Researcher: The surface our nanobody covers is a patch of loops and neighbouring helices on a response regulator from Pedobacter.

The target sequence is: MKRIIIVEDDEAISEATTLALEMSGHEVVVTNEVDSLFQLIYKFGPDIILMDYSIGNANGRKLCEEIKLELKYDNIKILLFSAAVSDESEFRNPLFKYFDGFVPKPYDLEDLLSKIDGQYEVN

The starting nanobody is: QVQLVESGGGLVQPGGRLRLSCAASGFTGSISVMQWYRQSPGTERELVAAIFLKSDDPDYGDSVKGRFTISRDNAKTTVYLEMNSLKPEDTATYYCSAVSSDTHYWGRGTQVTVSS

Computed backbone of the complex, before any changes:
């Protein structure tokens, strides 16, 4: 069981992903509001954040960097959740160095669940 | 039919400047992000710059930050890459890309060669 925040402004994607993760026994919270994200992290205490690259008016990569520079959040795994990165070679770009891994959109449900369960969280 | 057409590539000396353009057409859905990638023979494709069309926020790879500027013309769905202080390491085929409806589209590329 993992505590998961989904940071996503596409309601259909976030609803479908929430259902799939909850059916697998995970606890999920969704936000599309970047301004309150750090308060949500504090209150919810996530294990994993699924972070879209483009979140309404915000850059998810910059948010990931902000979170990772905070020492008290060292244990949070942040996965890039994006259509803009489709394979390992694109993810290896140093721009994404603060992400612990990625989940391409569209995703294979089995692949998503494997990455959430921590089998290969790095990259 | 969806098209991304790059232009503005060429041969330039080290320290020179180029401006690349990418014109998007034929998209039926909104475009969430437009990007520039580059690739040299024998290397993996590298993200150079991205611009998020809702926020107009740019993002740059570490190797080009401070030298390259991505921008766009909102009315035409045209994206530009201003390349300054060019180095031999910037030699590559530059590809425009766009994401629309969670599908990643690619242009055919334009060659940039930086040689003394």
């Amino acid at each position: 069981m993992k505590r998961i925040i989904i940071v996503e402004d596409d309601e259909a994607i976030s609803e479908a992903t929430t259902l799939a993760l909850e059916m697998s026994g995970h606890e999920v919270v969704v936000t599309n509001e970047v301004d309150s994200l750090f308060q949500l992290i504090y209150k919810f205490g996530p294990d994993i954040i699924l972070m879209d690259y483009s979140i309404g008016n915000a850059n998810g990569r910059k948010l990931c960097e902000e979170i990772k520079l905070e020492l008290k959040y060292d244990n949070i795994k942040i996965l890039l959740f994006s259509a803009a990165v489709s394979d390992e070679s694109e993810f290896r770009n140093p721009l994404f160095k603060y992400f612990d891994g990625f989940v391409p959109k569209p995703y294979d449900l089995e692949d998503l669940l494997s990455k959430i369960d921590g089998q290969y969280e790095v990259n | 039919q969806v098209q991304l057409v790059e232009s503005g590539g060429g041969l330039v000396q080290p320290g020179g400047r180029l401006r690349l353009s990418c014109a998007a057409s034929g998209f039926t859905g909104s475009i969430s992000v437009m990007q520039w990638y580059r690739q040299s023979p024998g290397t993996e494709r590298e993200l150079v710059a991205a611009i998020f069309l809702k926020s107009d926020d740019p993002d740059y790879g570490d190797s080009v930050k401070g030298r390259f500027t991505i921008s766009r013309d909102n009315a035409k769905t045209t994206v530009y890459l201003e390349m300054n202080s060019l180095k031999p390491e910037d030699t590559a085929t530059y590809y425009c890309s766009a994401v629309s409806s969670d599908t990643h589209y690619w242009g055919r590329g334009t060659q940039v060669t930086v040689s003394s």

With both chains numbered sequentially, what holds them together?

Modeller: CDR2 lies along the target's loop from Tyr53 to Asn59 and reaches Arg61 and Lys62. CDR3 covers the target's Ala83 and Ala84, while the framework residues Tyr37, Glu44 and Leu47 meet its stretch from Ala84 to Phe96. Nothing here is measured: all structures and effects come from a prediction model.

Researcher: The first step changes the binder's proline 58 to isoleucine and aspartate 59 to arginine. Pro58 grazes the target's Lys62; Asp59 hydrogen-bonds to its Tyr53 and Asn59, touches Leu95 and forms a salt bridge with Arg61. Does this hurt or help?

Modeller: It hurts predicted binding, leaving no reliable placement, so the starting design stays. Arginine facing the target's Arg61 probably repels it, though either mutation could be responsible.

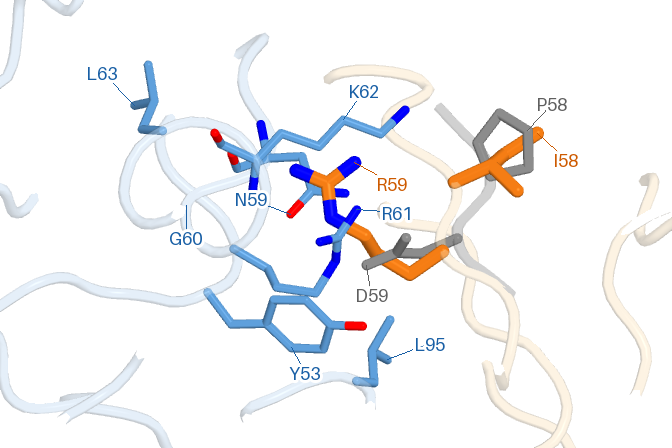
Aspartate 59 to arginine and proline 58 to isoleucine, overlaid on the earlier pose near target Arg61 and Lys62, with old side chains gray, new ones orange and target residues blue. The close-ups each come from a single predicted structure, whose polar contacts are dashed; the description keeps to bonds found in a majority of the models.

Researcher: Take valine 33 to arginine and phenylalanine 52 to methionine. Val33 has no lasting contact; Phe52 rests against the target's Tyr53, Ser54 and Asn59. Tighter or looser?

Modeller: The modelled complex loosens and its pose becomes uncertain. A long, charged arginine may fit poorly here, but methionine could also contribute.

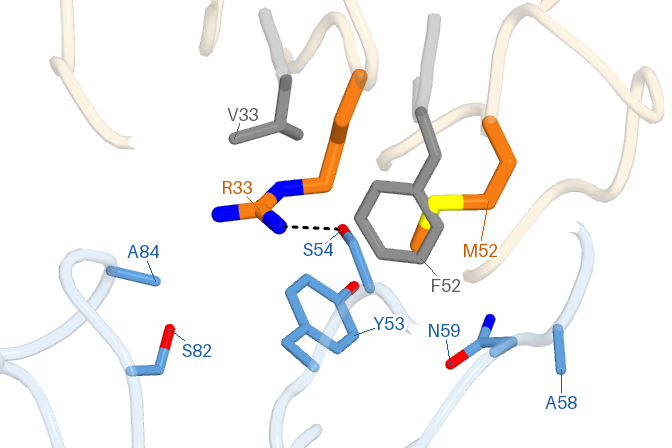
Phenylalanine 52 to methionine and valine 33 to arginine, near target Tyr53 and Ser54.

Researcher: Your verdict on serine 32 to aspartate with phenylalanine 52 to isoleucine? Ser32 only brushes the target's Ser54.

Modeller: A large predicted help, and this becomes the current lead. Both positions keep their contacts, but the binder's Asp57 now nestles against the target's Lys62, and Pro58 hydrogen-bonds to that lysine through the backbone. Perhaps compact isoleucine lets CDR2 settle closer, though the mutations come together.

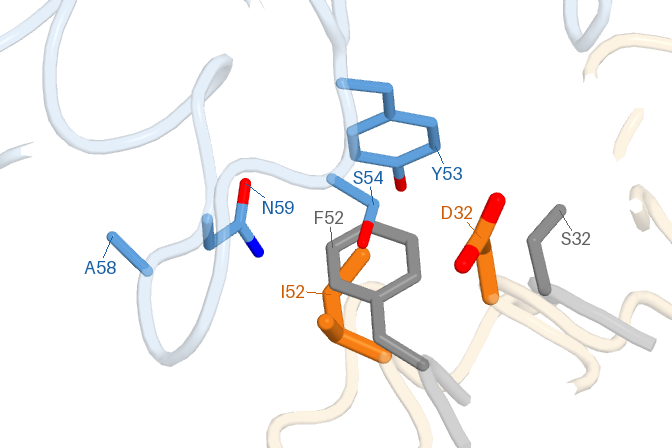
Phenylalanine 52 to isoleucine and serine 32 to aspartate, near target Tyr53, Ser54 and Asn59.

Researcher: Do aspartate 57 to glutamate and valine 99 to leucine cost anything? Asp57 forms a salt bridge with the target's Lys62, and Val99 covers its Ala83 and Ala84.

Modeller: Yes, much predicted binding is lost, along with any dependable pose. Both mutations preserve chemistry but add length, so at least one site probably has little spare room.

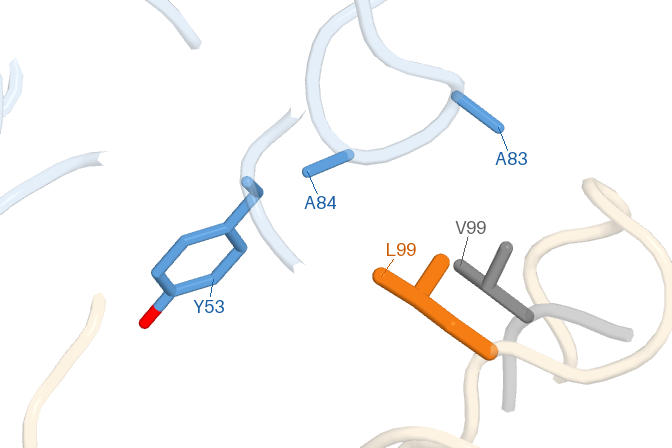
Valine 99 to leucine, near target Ala83 and Ala84.

Researcher: Consider isoleucine 52 to tyrosine, aspartate 102 to tryptophan and histidine 104 to phenylalanine. Ile52 lies against the target's Tyr53 loop. Asp102 pairs with the target's Lys105, near its acidic Asp10 and Asp52; His104 bonds to its Ala83 backbone and touches Ala84. Would this disrupt binding?

Modeller: Yes, severely in the prediction, which finds no convincing arrangement. Crowding and lost polar bonds are both plausible causes.

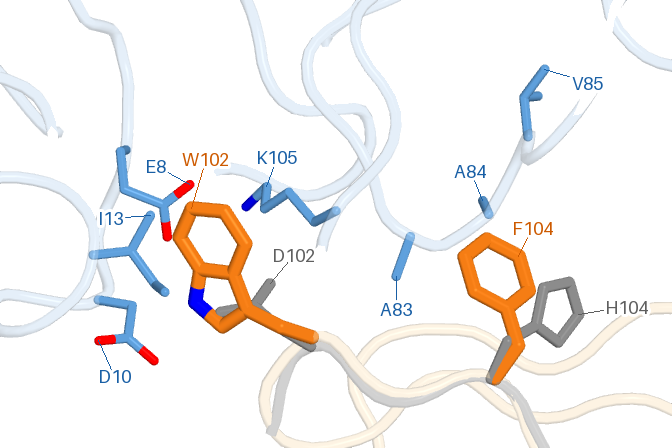
Aspartate 102 to tryptophan and histidine 104 to phenylalanine, overlaid on the earlier pose near target Ala83 and Lys105.

Researcher: Does proline 58 to alanine hurt or help? Pro58 has that backbone bond to the target's Lys62.

Modeller: Neither, as predicted, so proline stays. The bond survives, presumably because it needs no proline ring, and the binder's Asp57 adds a hydrogen bond to the target's Asn59.

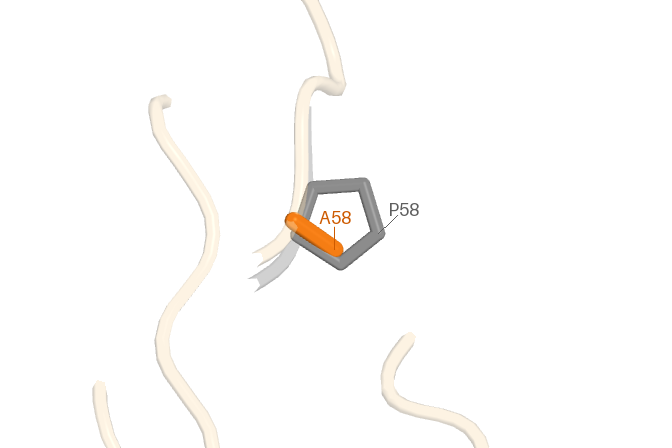
Proline 58 to alanine, with no target residue close enough to be drawn.

Researcher: Does aspartate 59 to lysine tighten or loosen the complex? Asp59 still holds the target's Tyr53, Asn59 and Arg61.

Modeller: It greatly loosens the modelled complex, which has no trustworthy pose. This mutation stands alone, so position 59 matters. Lysine probably forfeits the hydrogen bonds and turns attraction to the target's Arg61 into repulsion.

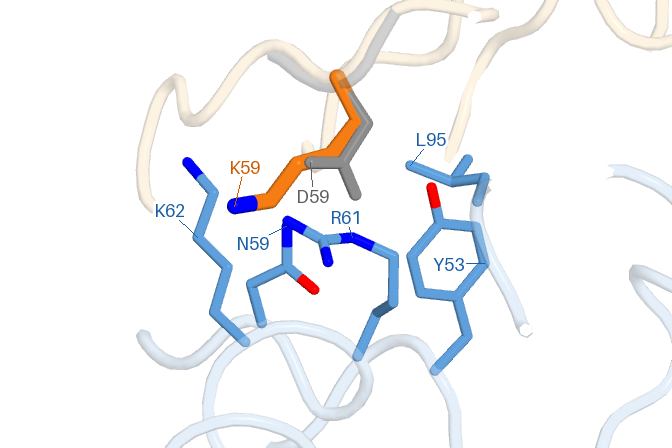
Aspartate 59 to lysine, overlaid on the earlier pose near target Tyr53, Asn59 and Arg61.

Researcher: How do you judge isoleucine 52 to phenylalanine, aspartate 102 to serine and histidine 104 to lysine? The old residues meet the target's Tyr53 loop, Lys105 and Ala83, respectively.

Modeller: Neither help nor hindrance in the prediction, so the current lead stands. Lys104 gains a salt bridge to the target's Glu90, Ser102 gives up the one to Lys105, and the binder's Asp57 fits less closely against the target's Lys62. Gains and losses may cancel.

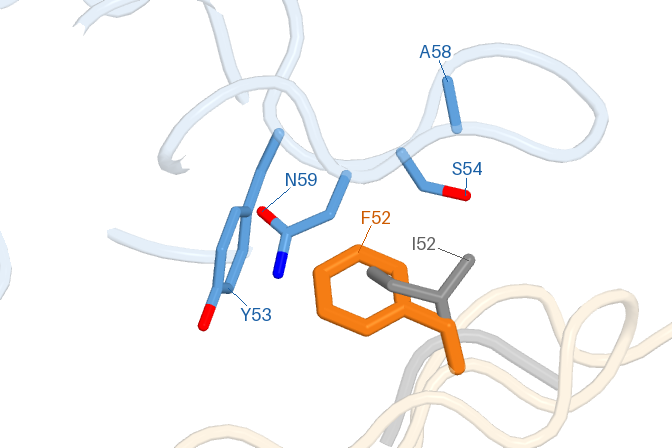
Isoleucine 52 to phenylalanine, near target Tyr53, Ser54 and Asn59.

Researcher: Does histidine 104 to lysine alone cost anything? His104 touches the target's Ala83 and Ala84.

Modeller: No, predicted binding gains greatly, making this the current lead. Lys104 bonds to the target's Ala84 backbone and pairs with Glu90, and the binder's Gln35 also bonds to that backbone. Lysine's reach and dependable positive charge seem to suit the glutamate.

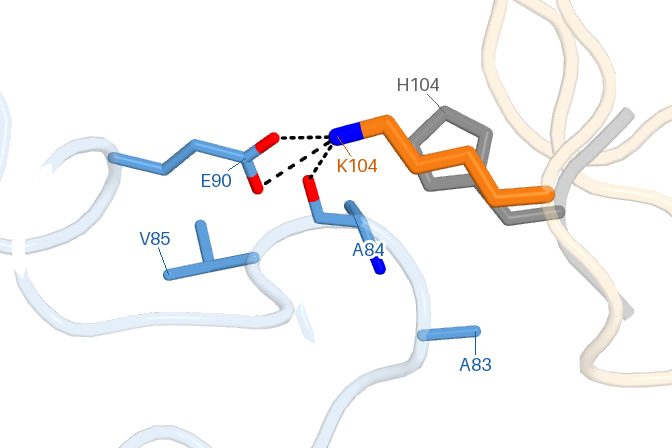
Histidine 104 to lysine, near target Ala84 and Glu90.

Researcher: Would serine 55 to proline, aspartate 57 to asparagine and aspartate 59 to tyrosine disrupt binding? The old residues meet the target's Asn57, Lys62 and Arg61, respectively.

Modeller: Yes, predicted binding suffers badly, with no credible pose. Removing the acids facing the target's basic pair is a likely cause, although proline could also distort CDR2.

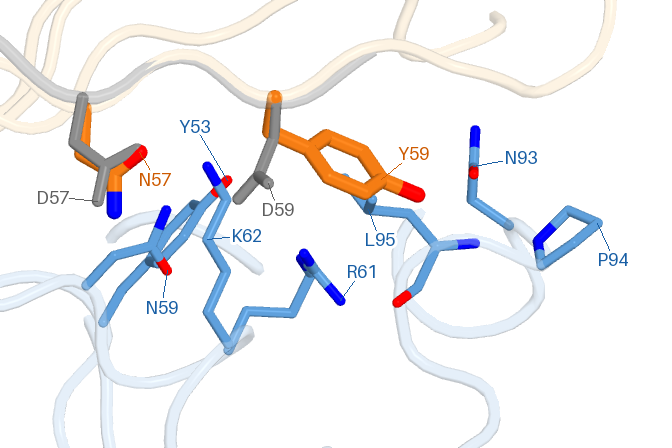
Aspartate 59 to tyrosine and aspartate 57 to asparagine, overlaid on the earlier pose near target Arg61 and Lys62.

Researcher: Do aspartate 32 to serine, valine 33 to isoleucine and isoleucine 52 to phenylalanine hurt or help? Asp32 skims the target's Ser54; Val33 and Ile52 touch its Tyr53.

Modeller: They hurt in the prediction. Ile33 also reaches the target's Ser54, but the binder's Ala50 leaves the target's Tyr53, and Asp57 and Pro58 slacken their hold on its Lys62. Reverting positions 32 and 52 probably undoes the earlier close fit.

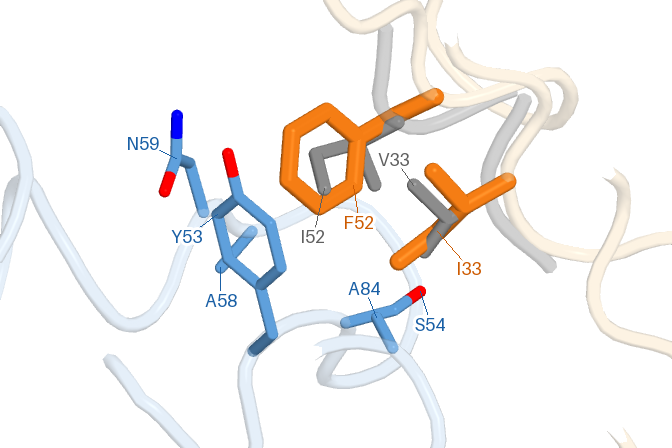
Isoleucine 52 to phenylalanine and valine 33 to isoleucine, near target Tyr53 and Ser54.

Researcher: Is the complex tighter or looser with lysine 54 to alanine? Lys54 leans on the target's Gly56.

Modeller: Neither; modelled binding is about unchanged, so lysine stays. Ala54 touches the target's Asn57 instead, and the binder's Ser55 bonds to that asparagine's backbone. The lysine's charge seems dispensable.

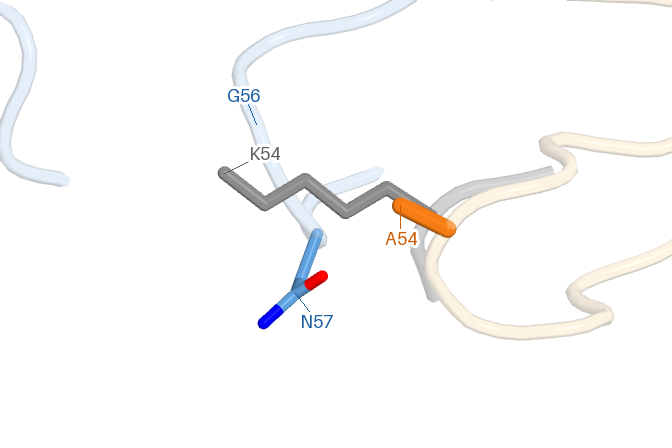
Lysine 54 to alanine, near target Gly56 and Asn57.

Researcher: And your verdict on lysine 54 to alanine with serine 101 to glycine and aspartate 102 to serine? Ser101 has no regular partner; Asp102 touches the target's Ile13 and Lys105.

Modeller: No real predicted difference, so none is kept. Ala54 behaves as before, Gly101 grazes the target's Ala83, and Ser102 touches its Lys105 without a salt bridge. The binder's Gln35 loses its bond. These contacts appear to matter little overall.

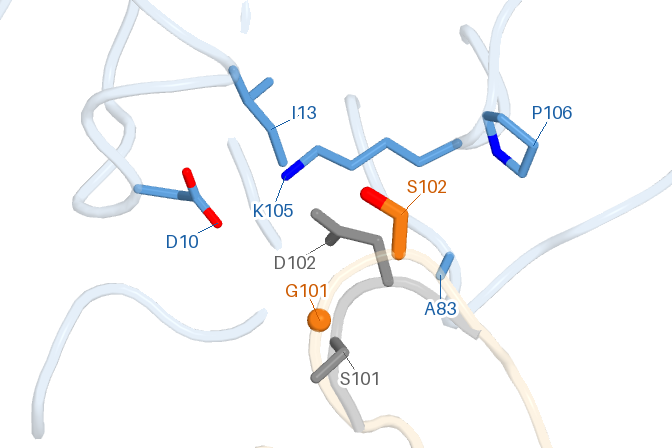
Aspartate 102 to serine and serine 101 to glycine, near target Ala83 and Lys105.

Researcher: Is there a cost to serine 55 to glutamine with aspartate 102 to phenylalanine? Ser55 touches the target's Asn57, and Asp102 pairs with its Lys105.

Modeller: Yes, predicted binding falls. Gln55 bonds to the target's backbone at Gly56 and Ala58, and Phe102 lies against its Ile13 and Lys105 with no salt bridge. The binder's Lys54 leaves the target's Gly56. The contacts don't clearly explain the decline.

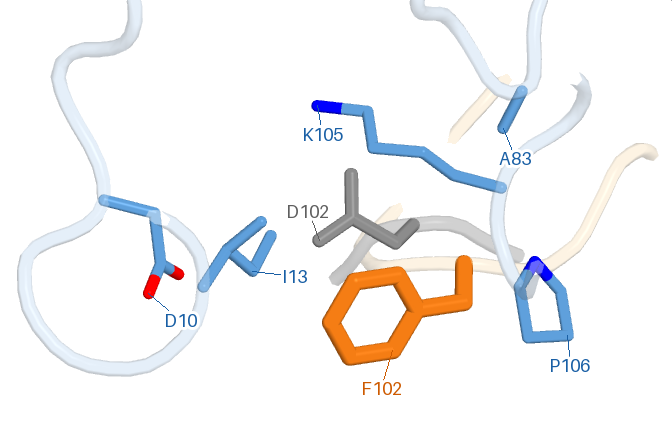
Aspartate 102 to phenylalanine, near target Ile13 and Lys105.

Researcher: Would aspartate 59 to phenylalanine, aspartate 102 to asparagine and lysine 104 to glutamate be disruptive? The old residues pair with the target's Arg61, Lys105 and Glu90, respectively.

Modeller: Yes, heavily in the model, which cannot settle on a placement. Those charge pairings are removed together, and Glu104 would probably repel the target's Glu90.

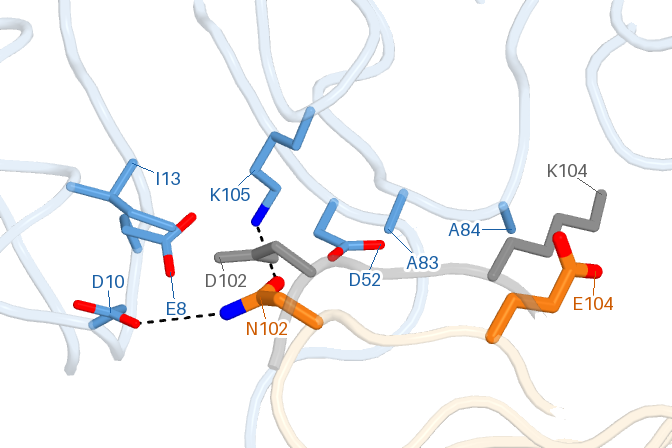
Aspartate 102 to asparagine and lysine 104 to glutamate, near target Asp10, Ala84 and Lys105.

Researcher: Do isoleucine 52 to tryptophan, serine 55 to tryptophan and aspartate 57 to tryptophan hurt or help? The old residues line the target from Tyr53 to Lys62.

Modeller: They hurt predicted binding greatly, and no pose is convincing. The rings probably crowd this loop, and Trp57 cannot form a salt bridge with the target's Lys62.

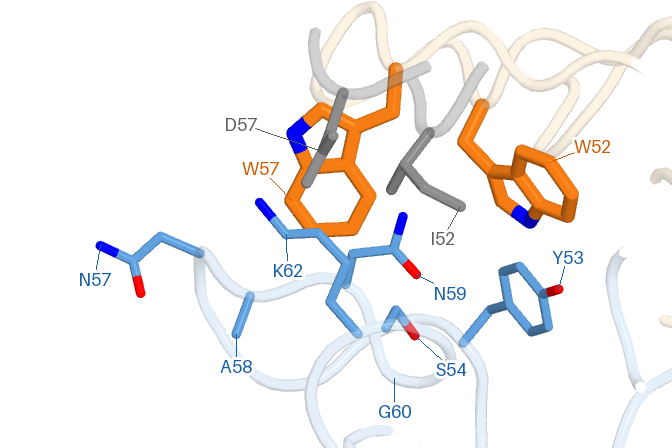
Isoleucine 52 to tryptophan and aspartate 57 to tryptophan, near target Tyr53, Asn59 and Lys62.

Researcher: Does aspartate 102 to serine alone tighten or loosen things? Asp102 sits between the target's Lys105 and its acidic Asp10 and Asp52.

Modeller: Neither in the model, so the current lead stays. Ser102 makes only glancing contacts; losing attraction and repulsion together may balance out. That points to Phe52 as what cancelled the benefit of Lys104 earlier.

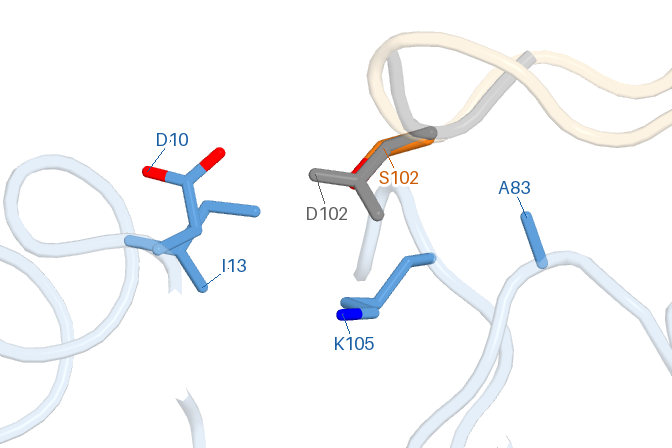
Aspartate 102 to serine, near target Asp10, Ile13 and Lys105.

Researcher: What of valine 33 to isoleucine, aspartate 56 to glycine and aspartate 102 to serine? Val33 touches the target's Tyr53, Asp56 has no stable contact, and Asp102 pairs with the target's Lys105.

Modeller: A predicted help, giving a new current lead. Ile33 stays on the target's Tyr53, Gly56 remains free, and Ser102 touches only lightly. The binder's Asp32 gains a backbone bond to the target's Ser54, and Lys54 and Ser55 engage its Asn57 more closely, although Gln35 loses its bond. Ser102 alone changes little, so fuller packing by isoleucine or flexibility from glycine may be responsible.

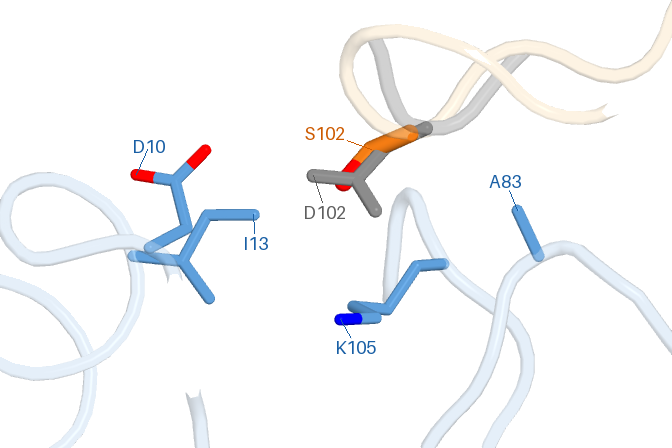
Aspartate 102 to serine, near target Asp10, Ala83 and Lys105.

Researcher: Does lysine 54 to serine cost anything? Lys54 now rests on the target's Gly56 and Asn57.

Modeller: No, predicted binding holds without improving, so lysine stays. Ser54 hydrogen-bonds to those same target residues, apparently an even trade.

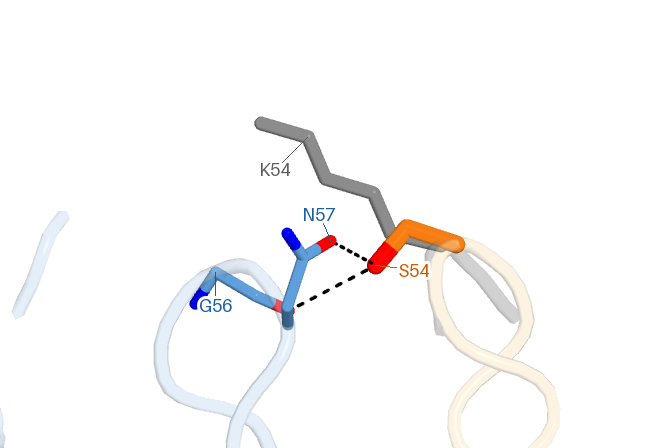
Lysine 54 to serine, near target Gly56 and Asn57.

Researcher: Which design is best overall?

Modeller: The current lead, which differs from the start by carrying Asp32, Ile33, Ile52, Gly56, Ser102 and Lys104. Its modelled interface is confident and its predicted binding far better.

Its sequence is: QVQLVESGGGLVQPGGRLRLSCAASGFTGSIDIMQWYRQSPGTERELVAAIILKSGDPDYGDSVKGRFTISRDNAKTTVYLEMNSLKPEDTATYYCSAVSSSTKYWGRGTQVTVSS

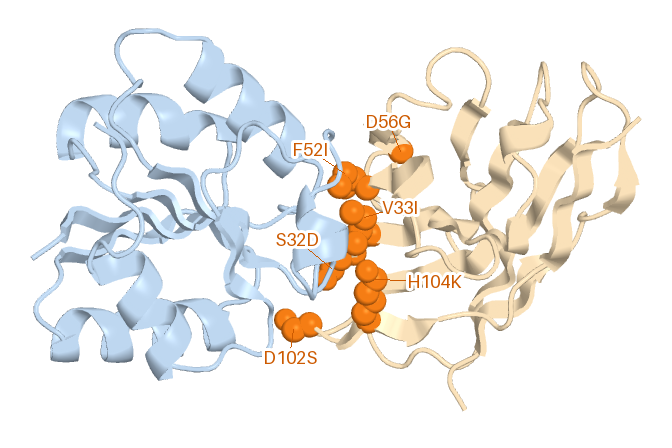
The final complex, with the target pale blue, the binder pale orange and side chains that differ from the start as orange spheres.

Researcher: So what does this target want from a binder?

Modeller: The predictions favor matched charges: the binder's Asp59 against the target's Arg61, Lys104 against its Glu90, and, with less direct evidence, Asp57 against its Lys62. They favor aliphatic side chains at binder positions 33 and 52 beside the target's Tyr53, and Val99 over its Ala83 and Ala84. The framework's Tyr37, Glu44 and Leu47 stay in contact but are untested. Binder positions 54, 58 and 102 tolerate small replacements.

They argue against a positive charge at binder position 59. From combined mutations only, they also discourage an acid at 104, lengthening 57 and 99 together, and bulky aromatics across CDR2 or CDR3.